Designing a nanobody against EutN

The target is the bacterial ethanolamine utilization protein EutN: MILAKVLGPVVATAKHPSFIGRTIYVVQPVDSQKKPTGKSFLALDNVQARKEDLVLVLREGNGCRQILKDDLAPVNALITGIVDQVD

The starting nanobody, numbered sequentially along its chain, is: QVQLVESGGGSVQAGGSLRLSCAASGSTSSIYAMGWFRQAPGKEREGVAALNTDDGDTYYADSVKGRFTVSLDNAKNTVYLQMNSLKPEDTALYYCAAFDRDGTLYLIVESYDYWGQGTQVTVSA

Predicted structure:
């Protein structure tokens, strides 16, 4: 799992069934001091995160498909939790 | 920097087959995934198939599943799209695409950083 900041939703029509009913976010990976640690990427929301939330992202495709209960999901990044603070 | 060049497009009758190729050059060792997208006239570009270059896992749009197969030749840095049982609705400009970052969504246009120029596939009734 990695820590990331939600930058905002993708404003595009996703047609794959696995994305229906879920928001696709652009997320910025960060360290524990909220400093950027890599290039931003798309992640599928599973927890109703909002813009500017600090979130936990699973970047393990088999794990994403298990959580989604969707063996065919073309998902390699899933938002699995919202972080209230980082100690 | 990655450059992508598609080839193999053409015209075929319904029920026929074509094989598209996409040769990658430049910083190809950084590529995490490659995929195929298509755009019919007046339509938005849509994901067709994708392949993770590390583990070889593949993903398909529902409309092509069972008919199309994506594969990779690592020695040539070339991805293929074998298209079987072609239908008139498969007529489109087909693009190869790639991205070089860990963890994202496959069949979504916004995930991909590098794009080819496209190759036309036309399927007549």
């Amino acid at each position: 799992m990695i820590l990331a900041k939600v930058l905002g939703p993708v404003v595009a029509t996703a047609k794959h069934p696995s994305f229906i009913g879920r928001t696709i976010y652009v997320v910025q990976p960060v360290d524990s001091q909220k400093k950027p640690t890599g290039k931003s990427f798309l992640a599928l929301d599973n927890v109703q995160a909002r813009k500017e939330d600090l979130v936990l992202v699973l970047r393990e495709g088999n794990g994403c498909r298990q959580i989604l209960k969707d063996d065919l999901a073309p998902v390699n990044a899933l938002i699995t939790g919202i972080v209230d603070q980082v100690d | 920097q990655v450059q992508l060049v598609e080839s193999g497009g053409g015209s075929v009758q319904a029920g026929g087959s074509l094989r598209l190729s996409c040769a990658a050059s430049g910083s190809t060792s950084s590529i995490y995934a490659m995929g195929w997208f298509r755009q019919a006239p007046g339509k938005e570009r849509e994901g067709v198939a994708a392949l993770n270059t590390d583990d070889g896992d593949t993903y398909y749009a529902d409309s092509v599943k069972g008919r199309f197969t994506v594969s990779l030749d690592n020695a040539k840095n070339t991805v293929y799209l074998q298209m079987n049982s072609l239908k008139p609705e498969d007529t489109a400009l087909y693009y190869c695409a790639a991205f070089d970052r860990d963890g994202t969504l496959y069949l979504i246009v916004e995930s991909y950083d590098y794009w080819g120029q496209g190759t036309q596939v036309t399927v007549s009734a």

Every structure here, and every gain, loss or tie in binding, is a computational estimate rather than a measurement.

Mutant 1. Problem: The binder's Tyr59, in CDR2, hydrogen-bonds to the target's Arg65 and lies against Arg65, Ala73 and Pro74. Its Ile108, in CDR3, touches the target's Phe19, Ile24 and Leu42. Is it true that Y59T+I108Y would leave binding unaffected? Solution: No, predicted binding drops sharply, and no reliable complex emerges. Threonine may be too short to replace the ring, or tyrosine too bulky for the hydrophobic patch. The starting design remains the parent.

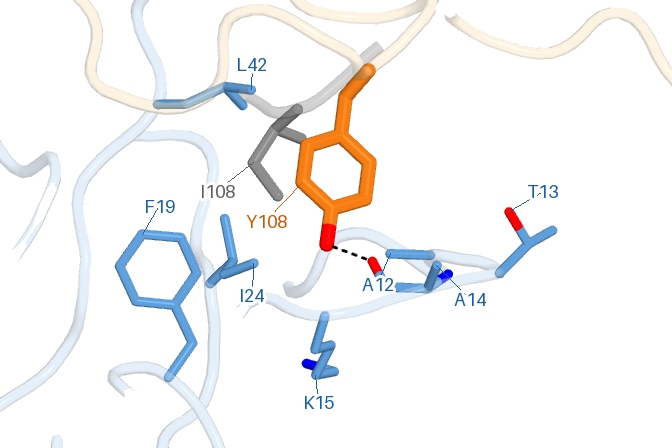
I108Y near the target's Phe19, Ile24 and Leu42, with the old side chain gray, the new one orange and target residues blue. Throughout, dashed lines are the polar contacts of just the one model drawn; the discussion ignores those that don't recur across predictions.

Mutant 2. Problem: In CDR3, Thr104 hydrogen-bonds to the backbones of the target's Leu42 and Asn76, while Ser111 only grazes Leu42. Does T104D+S111A bind better or worse than the parent? Solution: Much worse, by prediction, with no dependable binding geometry. A charge pressed against the target's backbone is a plausible cause, though the substitutions are not separated.

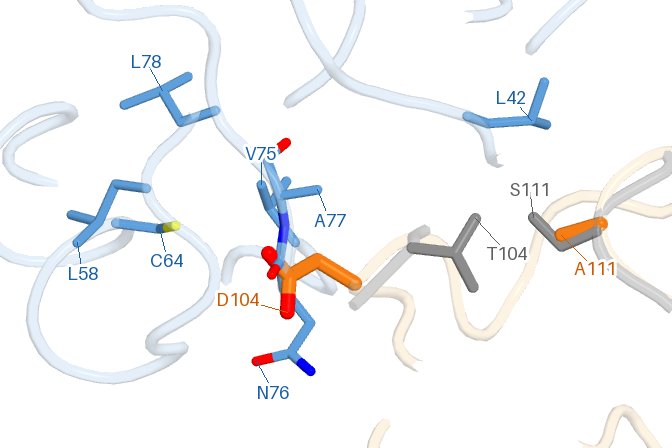
T104D+S111A laid onto the parent's pose, near the target's Leu42, Val75 and Asn76.

Mutant 3. Problem: The binder's Gly103 brushes the target's Phe41, Arg59, Asn76 and Ala77, next to the backbone bonds of Thr104. Is G103T+T104D a better, worse or equivalent binder? Solution: A far worse one in the model, which cannot place it with confidence. Asp104 is again a suspect, and a branched residue at 103 may also restrict the loop's bend.

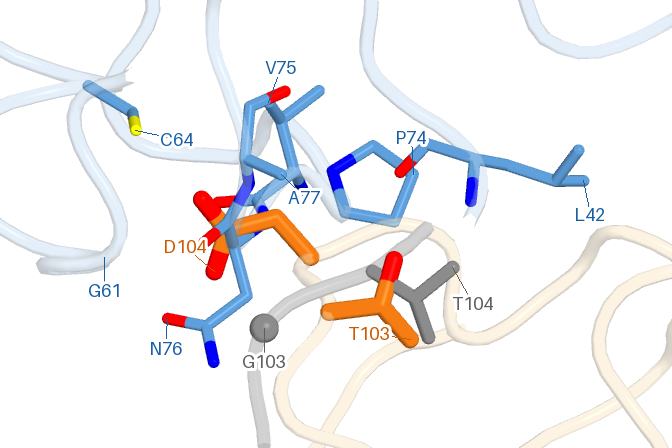
G103T+T104D laid onto the parent's pose, near the target's Leu42, Asn76 and Ala77.

Mutant 4. Problem: The binder's Tyr59 ring covers the target's Arg65, Ala73 and Pro74. What consequence does Y59I alone have? Solution: Computed binding becomes much weaker, and the docking is uncertain. Hydrophobicity alone seems insufficient here, perhaps because a flat ring fits against arginine and proline in a way a branched chain cannot.

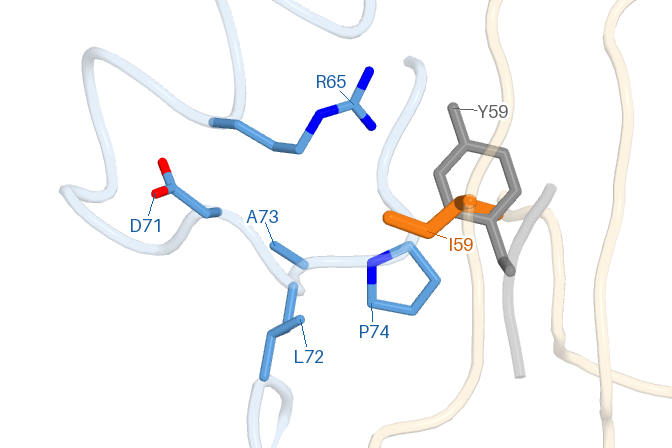
Y59I beside the target's Arg65, Ala73 and Pro74.

Mutant 5. Problem: The binder's Tyr59 bonds to the target's Arg65, while Gly103 and Ser111 make only glancing contact. Would you expect Y59R+G103F+S111E to help engage the target? Solution: No, it should hinder engagement badly, and no convincing complex is predicted. Arg59 on the binder would face the like charge of the target's Arg65, and Phe103 may crowd the loop. The parent stays.

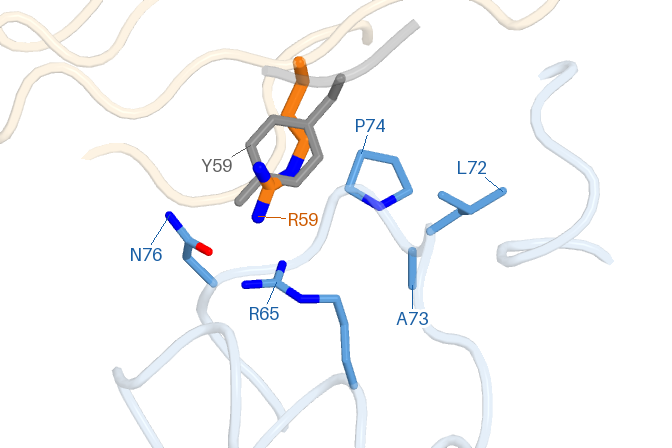
Y59R beside the target's Arg65, Ala73 and Pro74.

Mutant 6. Problem: Along CDR3, Gly103 skims the target, Leu107 rests on its Pro74, and Ile108 meets its Phe19, Ile24 and Leu42. Is it true that G103S+L107S+I108L would leave binding unaffected? Solution: No, modelled binding falls steeply, leaving no trustworthy arrangement. Ser107 gives up hydrophobic surface, but this is also another mutant lacking Gly103, so the cause is open.

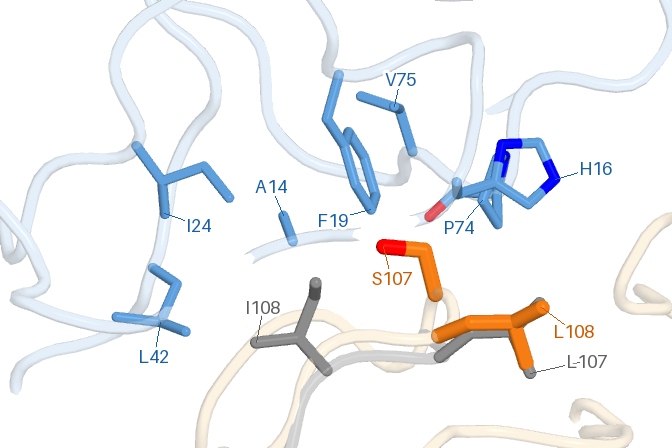
L107S and I108L laid onto the parent's pose, near the target's Phe19, Leu42 and Pro74.

Mutant 7. Problem: The hydroxyl of the binder's Tyr59 hydrogen-bonds to the target's Arg65. Does Y59F, which lacks that hydroxyl, bind better or worse than the parent? Solution: Better, by prediction. Phe59 still lies against the target's Arg65, Ala73 and Pro74, and the binder's Asp57 gains a salt bridge to Arg65. The binder's Arg101 also moves away from the like-charged target Lys39 and takes over a backbone bond to the target's Arg59 from Asp102. The ring appears to matter more than the hydroxyl. This mutant becomes the parent.

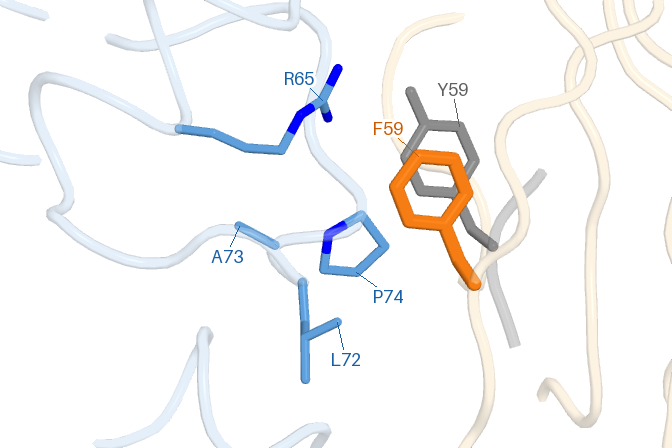
Y59F beside the target's Arg65, Leu72, Ala73 and Pro74.

Mutant 8. Problem: The binder's Thr104 touches the target's Phe41, Asn76 and Ala77 and bonds to the Leu42 and Asn76 backbones. Its Tyr106 lies on the target's Pro74 and Asn76, hydrogen-bonding to both. Is T104G+Y106L better, worse or equivalent? Solution: A better binder, as modelled. Gly104 makes backbone-to-backbone bonds with the target's Leu42, Asn76 and Ala77. Leu106 loses the bond to Asn76 but keeps the packing and the Pro74 backbone bond. Glycine may let the loop settle closer, though neither substitution is tested alone. Both are carried forward.

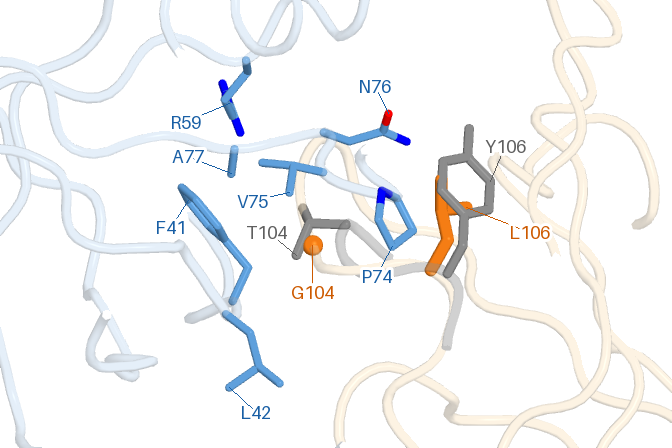
T104G+Y106L near the target's Leu42, Pro74, Asn76 and Ala77.

Mutant 9. Problem: The binder's Phe59 now contacts the target's Arg65, Leu72, Ala73 and Pro74. What consequence does F59Y have in this parent? Solution: Predicted binding becomes weaker. Tyr59 keeps those contacts and regains its hydrogen bond to Arg65, so contacts alone do not explain the loss. Perhaps the bond fails to repay the cost of stripping water from the hydroxyl. Phe59 stays.

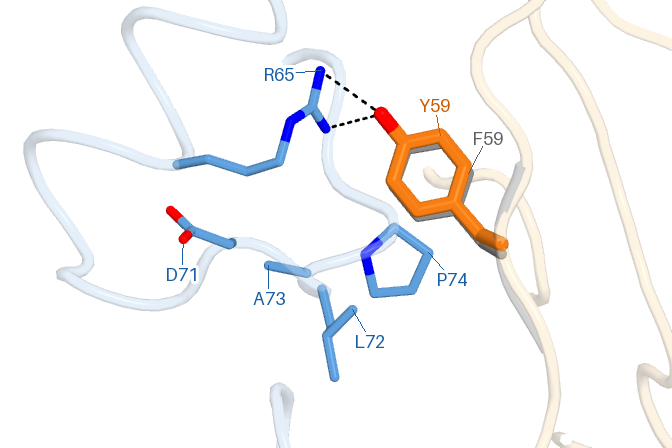
F59Y beside the target's Arg65, Leu72, Ala73 and Pro74.

Mutant 10. Problem: Asn52 in CDR2 hydrogen-bonds to the target's Asn76, Phe99 in CDR3 has no stable contact, and Ile108 touches the target's Phe19, Ile24 and Leu42. Would you expect N52D+F99R+I108V to help? Solution: Yes, it is predicted to help. Arg99 now bonds to the target's Asn76, which Asp52 hardly reaches, and Val108 retains only Phe19. The long, polar arginine may be a better partner for Asn76, but the credit cannot be divided. All three substitutions enter the parent.

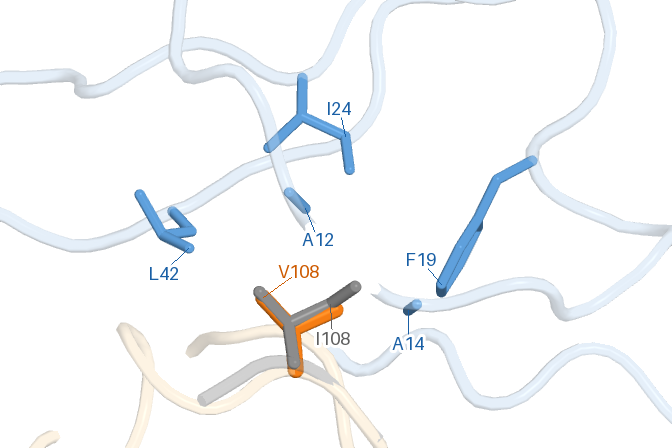
I108V near the target's Phe19, Ile24 and Leu42.

Mutant 11. Problem: The binder's Leu106 sits on the target's Pro74 and Asn76, with a backbone bond to Pro74. Is it true that L106W would leave binding unaffected? Solution: No, computed binding drops greatly. Trp106 keeps those contacts and adds the target's Val75, while the binder's Phe59 loses the target's Leu72. That hardly explains so large a fall. Since tyrosine was accommodated earlier, the larger indole may simply exceed the space.

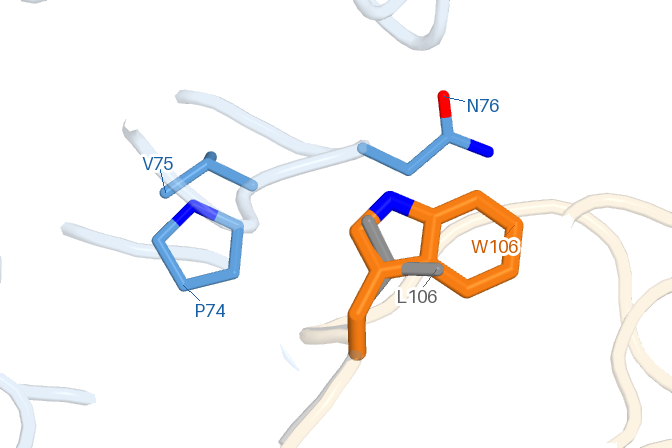
L106W beside the target's Pro74, Val75 and Asn76.

Mutant 12. Problem: The binder's Asp102 holds the target's Arg59 through a salt bridge and a backbone bond. Its Leu105 nestles among the target's Phe19, Ile24, Leu42 and Val75. Does D102Q+L105F bind better or worse than the parent? Solution: Far worse, by prediction. Gln102 still touches the target's Arg59 but loses both polar links, while Phe105 reaches further, to Ala43 and Leu44. Lost charge pairing, an overfilled pocket or both could be responsible.

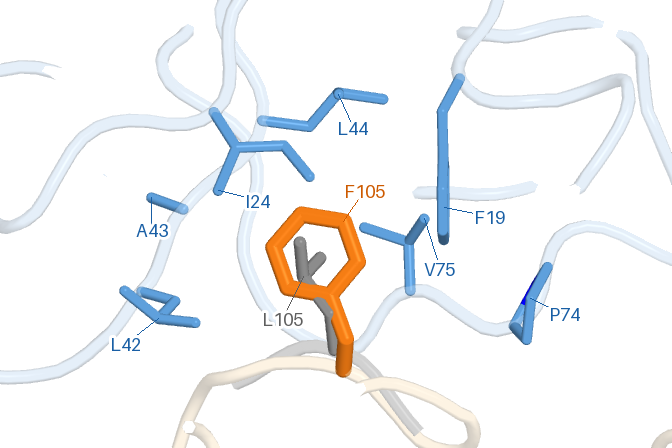
L105F among the target's Phe19, Ile24, Leu42, Leu44 and Val75.

Mutant 13. Problem: On the binder, Asp52 grazes the target's Asn76, Arg99 hydrogen-bonds to it, and Asp57 pairs with the target's Arg65. Is D52Q+D57E+R99Y better, worse or equivalent? Solution: A worse binder in the model. Glu57 keeps the salt bridge, and the binder's Gln52 and Tyr32 bond to Asn76, but Tyr99 finds no lasting contact and Phe59 loses the target's Leu72. Other donors may not fully replace Arg99, although it is not changed alone. The parent is kept.

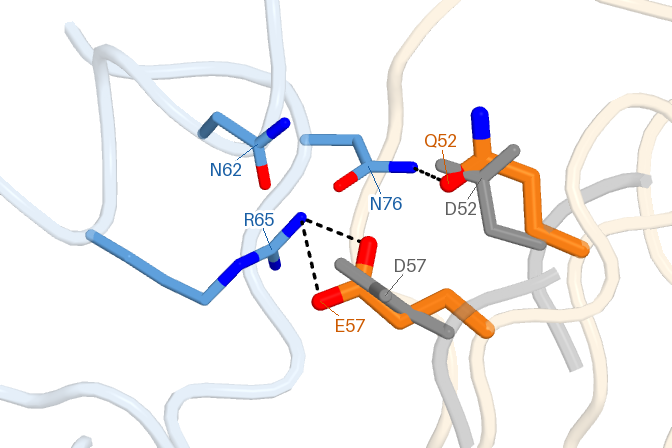
D52Q and D57E near the target's Asn62, Arg65 and Asn76.

Mutant 14. Problem: The binder's Phe59 covers the target's Arg65 and Leu72 to Pro74, and Gly104 bonds to the target's backbone at Asn76 and Ala77. What consequence does F59Y+G104Q have? Solution: Predicted binding becomes much weaker, with no well-defined complex. F59Y alone cost less in an earlier parent, which suggests that glutamine fits poorly where the backbones meet.

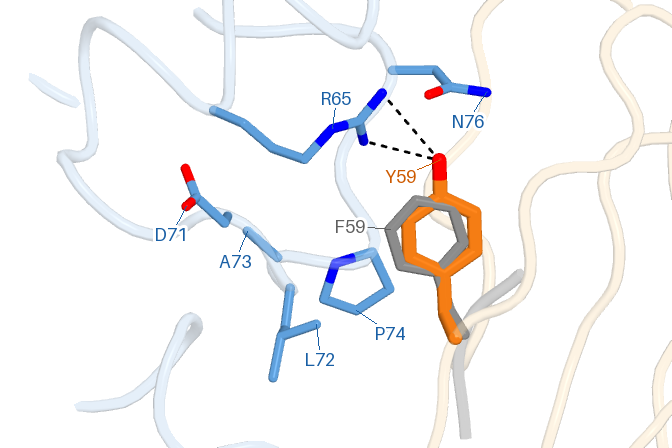
F59Y near the target's Arg65, Leu72, Ala73 and Pro74.

Mutant 15. Problem: The binder's Leu105 fills the hydrophobic pocket, Leu106 lies on the target's Pro74 and Asn76, and Val108 touches its Phe19. Would you expect L105F+L106F+V108Y to help? Solution: No, it is predicted to hinder engagement considerably. On the target, Phe105 adds Ala43 and Leu44, Phe106 adds Val75, and Tyr108 trades Phe19 for Ala12 and Leu42. Meanwhile the binder's Gly104 loses its bond to the target's Ala77, and framework Asp62 leaves the target's Pro17. The added bulk may push the loop out of place.

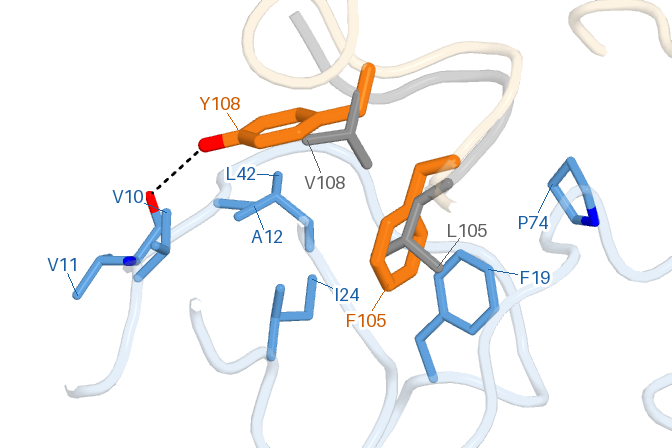
L105F and V108Y near the target's Ala12, Phe19, Ile24 and Leu42.

Mutant 16. Problem: The binder's Leu105 and Val108 both touch the target's Phe19, and Leu106 bonds through its backbone to the target's Pro74. Is it true that L105Y+L106P+V108I would leave binding unaffected? Solution: No, modelled binding drops heavily, and the binder has no credible placement. Proline lacks the amide hydrogen for that bond, and Tyr105 would bring a hydroxyl into a hydrophobic pocket. Ile108, present in earlier parents, is the least likely cause.

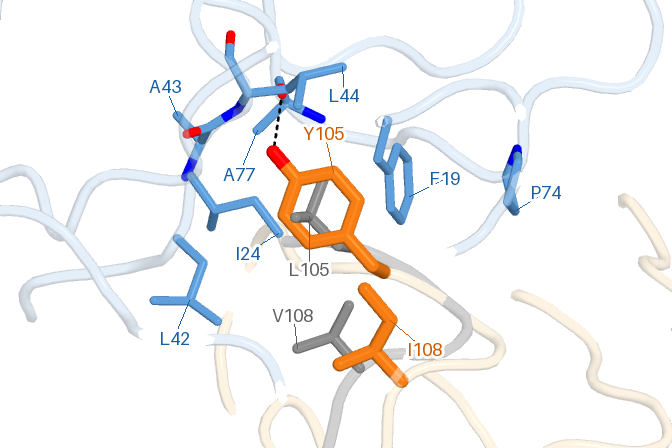
L105Y and V108I among the target's Phe19, Ile24, Leu42 and Leu44.

Mutant 17. Problem: The binder's Phe59 rests against the target's Arg65 and Leu72 to Pro74, while Ser111 scarcely meets the target's Leu42. Does F59Y+S111Y bind better or worse than the parent? Solution: Much worse, by prediction, and its position on the target is unresolved. The loss exceeds that seen earlier for F59Y alone, hinting that a lightly contacting site like 111 need not have room for a ring.

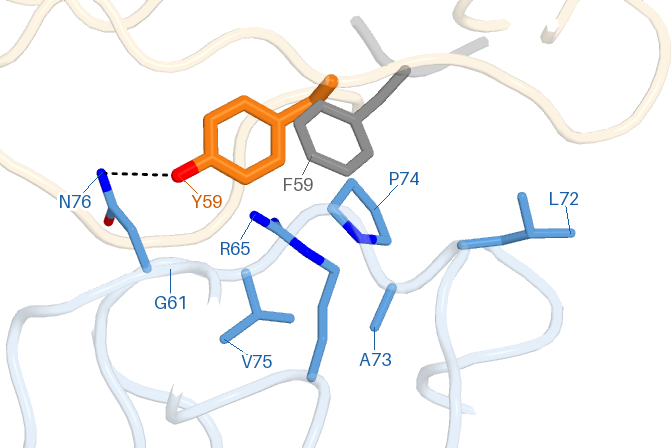
F59Y near the target's Arg65, Ala73 and Pro74.

Mutant 18. Problem: The binder's Gly104 follows the target's backbone at Asn76 and Ala77, Leu105 occupies the pocket, and Leu107 touches the target's Pro74. Is G104F+L105Y+L107I better, worse or equivalent? Solution: A far worse binder by computation, with no reliable complex. Adjacent rings probably crowd this close-fitting stretch, though no single substitution can be blamed. The parent stands.

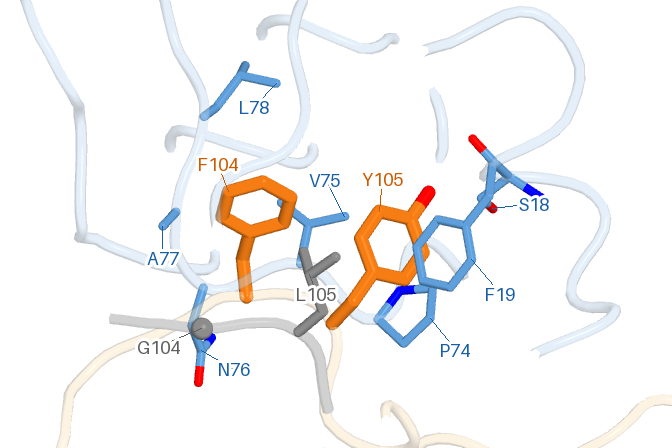
G104F and L105Y laid onto the parent's pose, near the target's Phe19, Val75, Asn76 and Ala77.

The best design is mutant 10, which carries N52D+Y59F+F99R+T104G+Y106L+I108V and is predicted to bind far better than the start: QVQLVESGGGSVQAGGSLRLSCAASGSTSSIYAMGWFRQAPGKEREGVAALDTDDGDTFYADSVKGRFTVSLDNAKNTVYLQMNSLKPEDTALYYCAARDRDGGLLLVVESYDYWGQGTQVTVSA

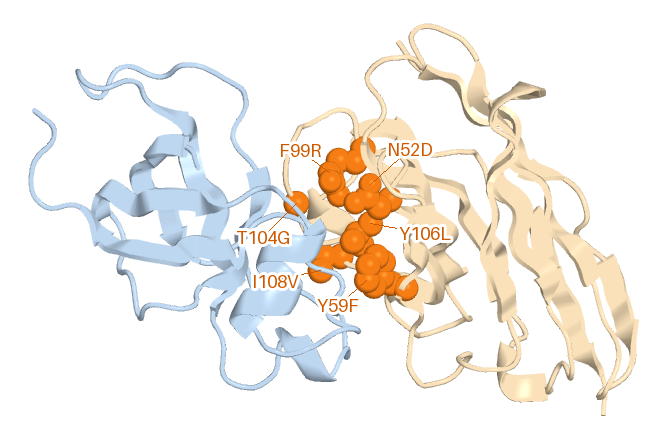
The final complex, with the target pale blue, the binder pale orange and side chains that differ from the start as orange spheres.

For EutN, the predictions favor a compact CDR3 lying close to the target's backbone. On the binder, that means glycine at 104 against the target's Asn76 and Ala77, leucine at 105 in the pocket of Phe19, Ile24, Leu42 and Val75, leucines at 106 and 107 on Pro74, and a modest aliphatic residue at 108 beside Phe19. In CDR2, position 59 does best with phenylalanine, the only gain traced to a single substitution.

Around this core, the favored design pairs its Asp57 with the target's Arg65, its Asp102 with the target's Arg59, and its Arg99 with the target's Asn76.

The predictions disfavor losing the ring at binder position 59 and putting tryptophan at 106. On the weaker evidence of combined substitutions, they also disfavor replacing Gly103 or Ser111, charge or bulk at 104, proline at 106, and aromatic rings at 105 or 108. Extra contacts alone are a poor guide, since several mutants that reach more of the target are predicted to bind it less well.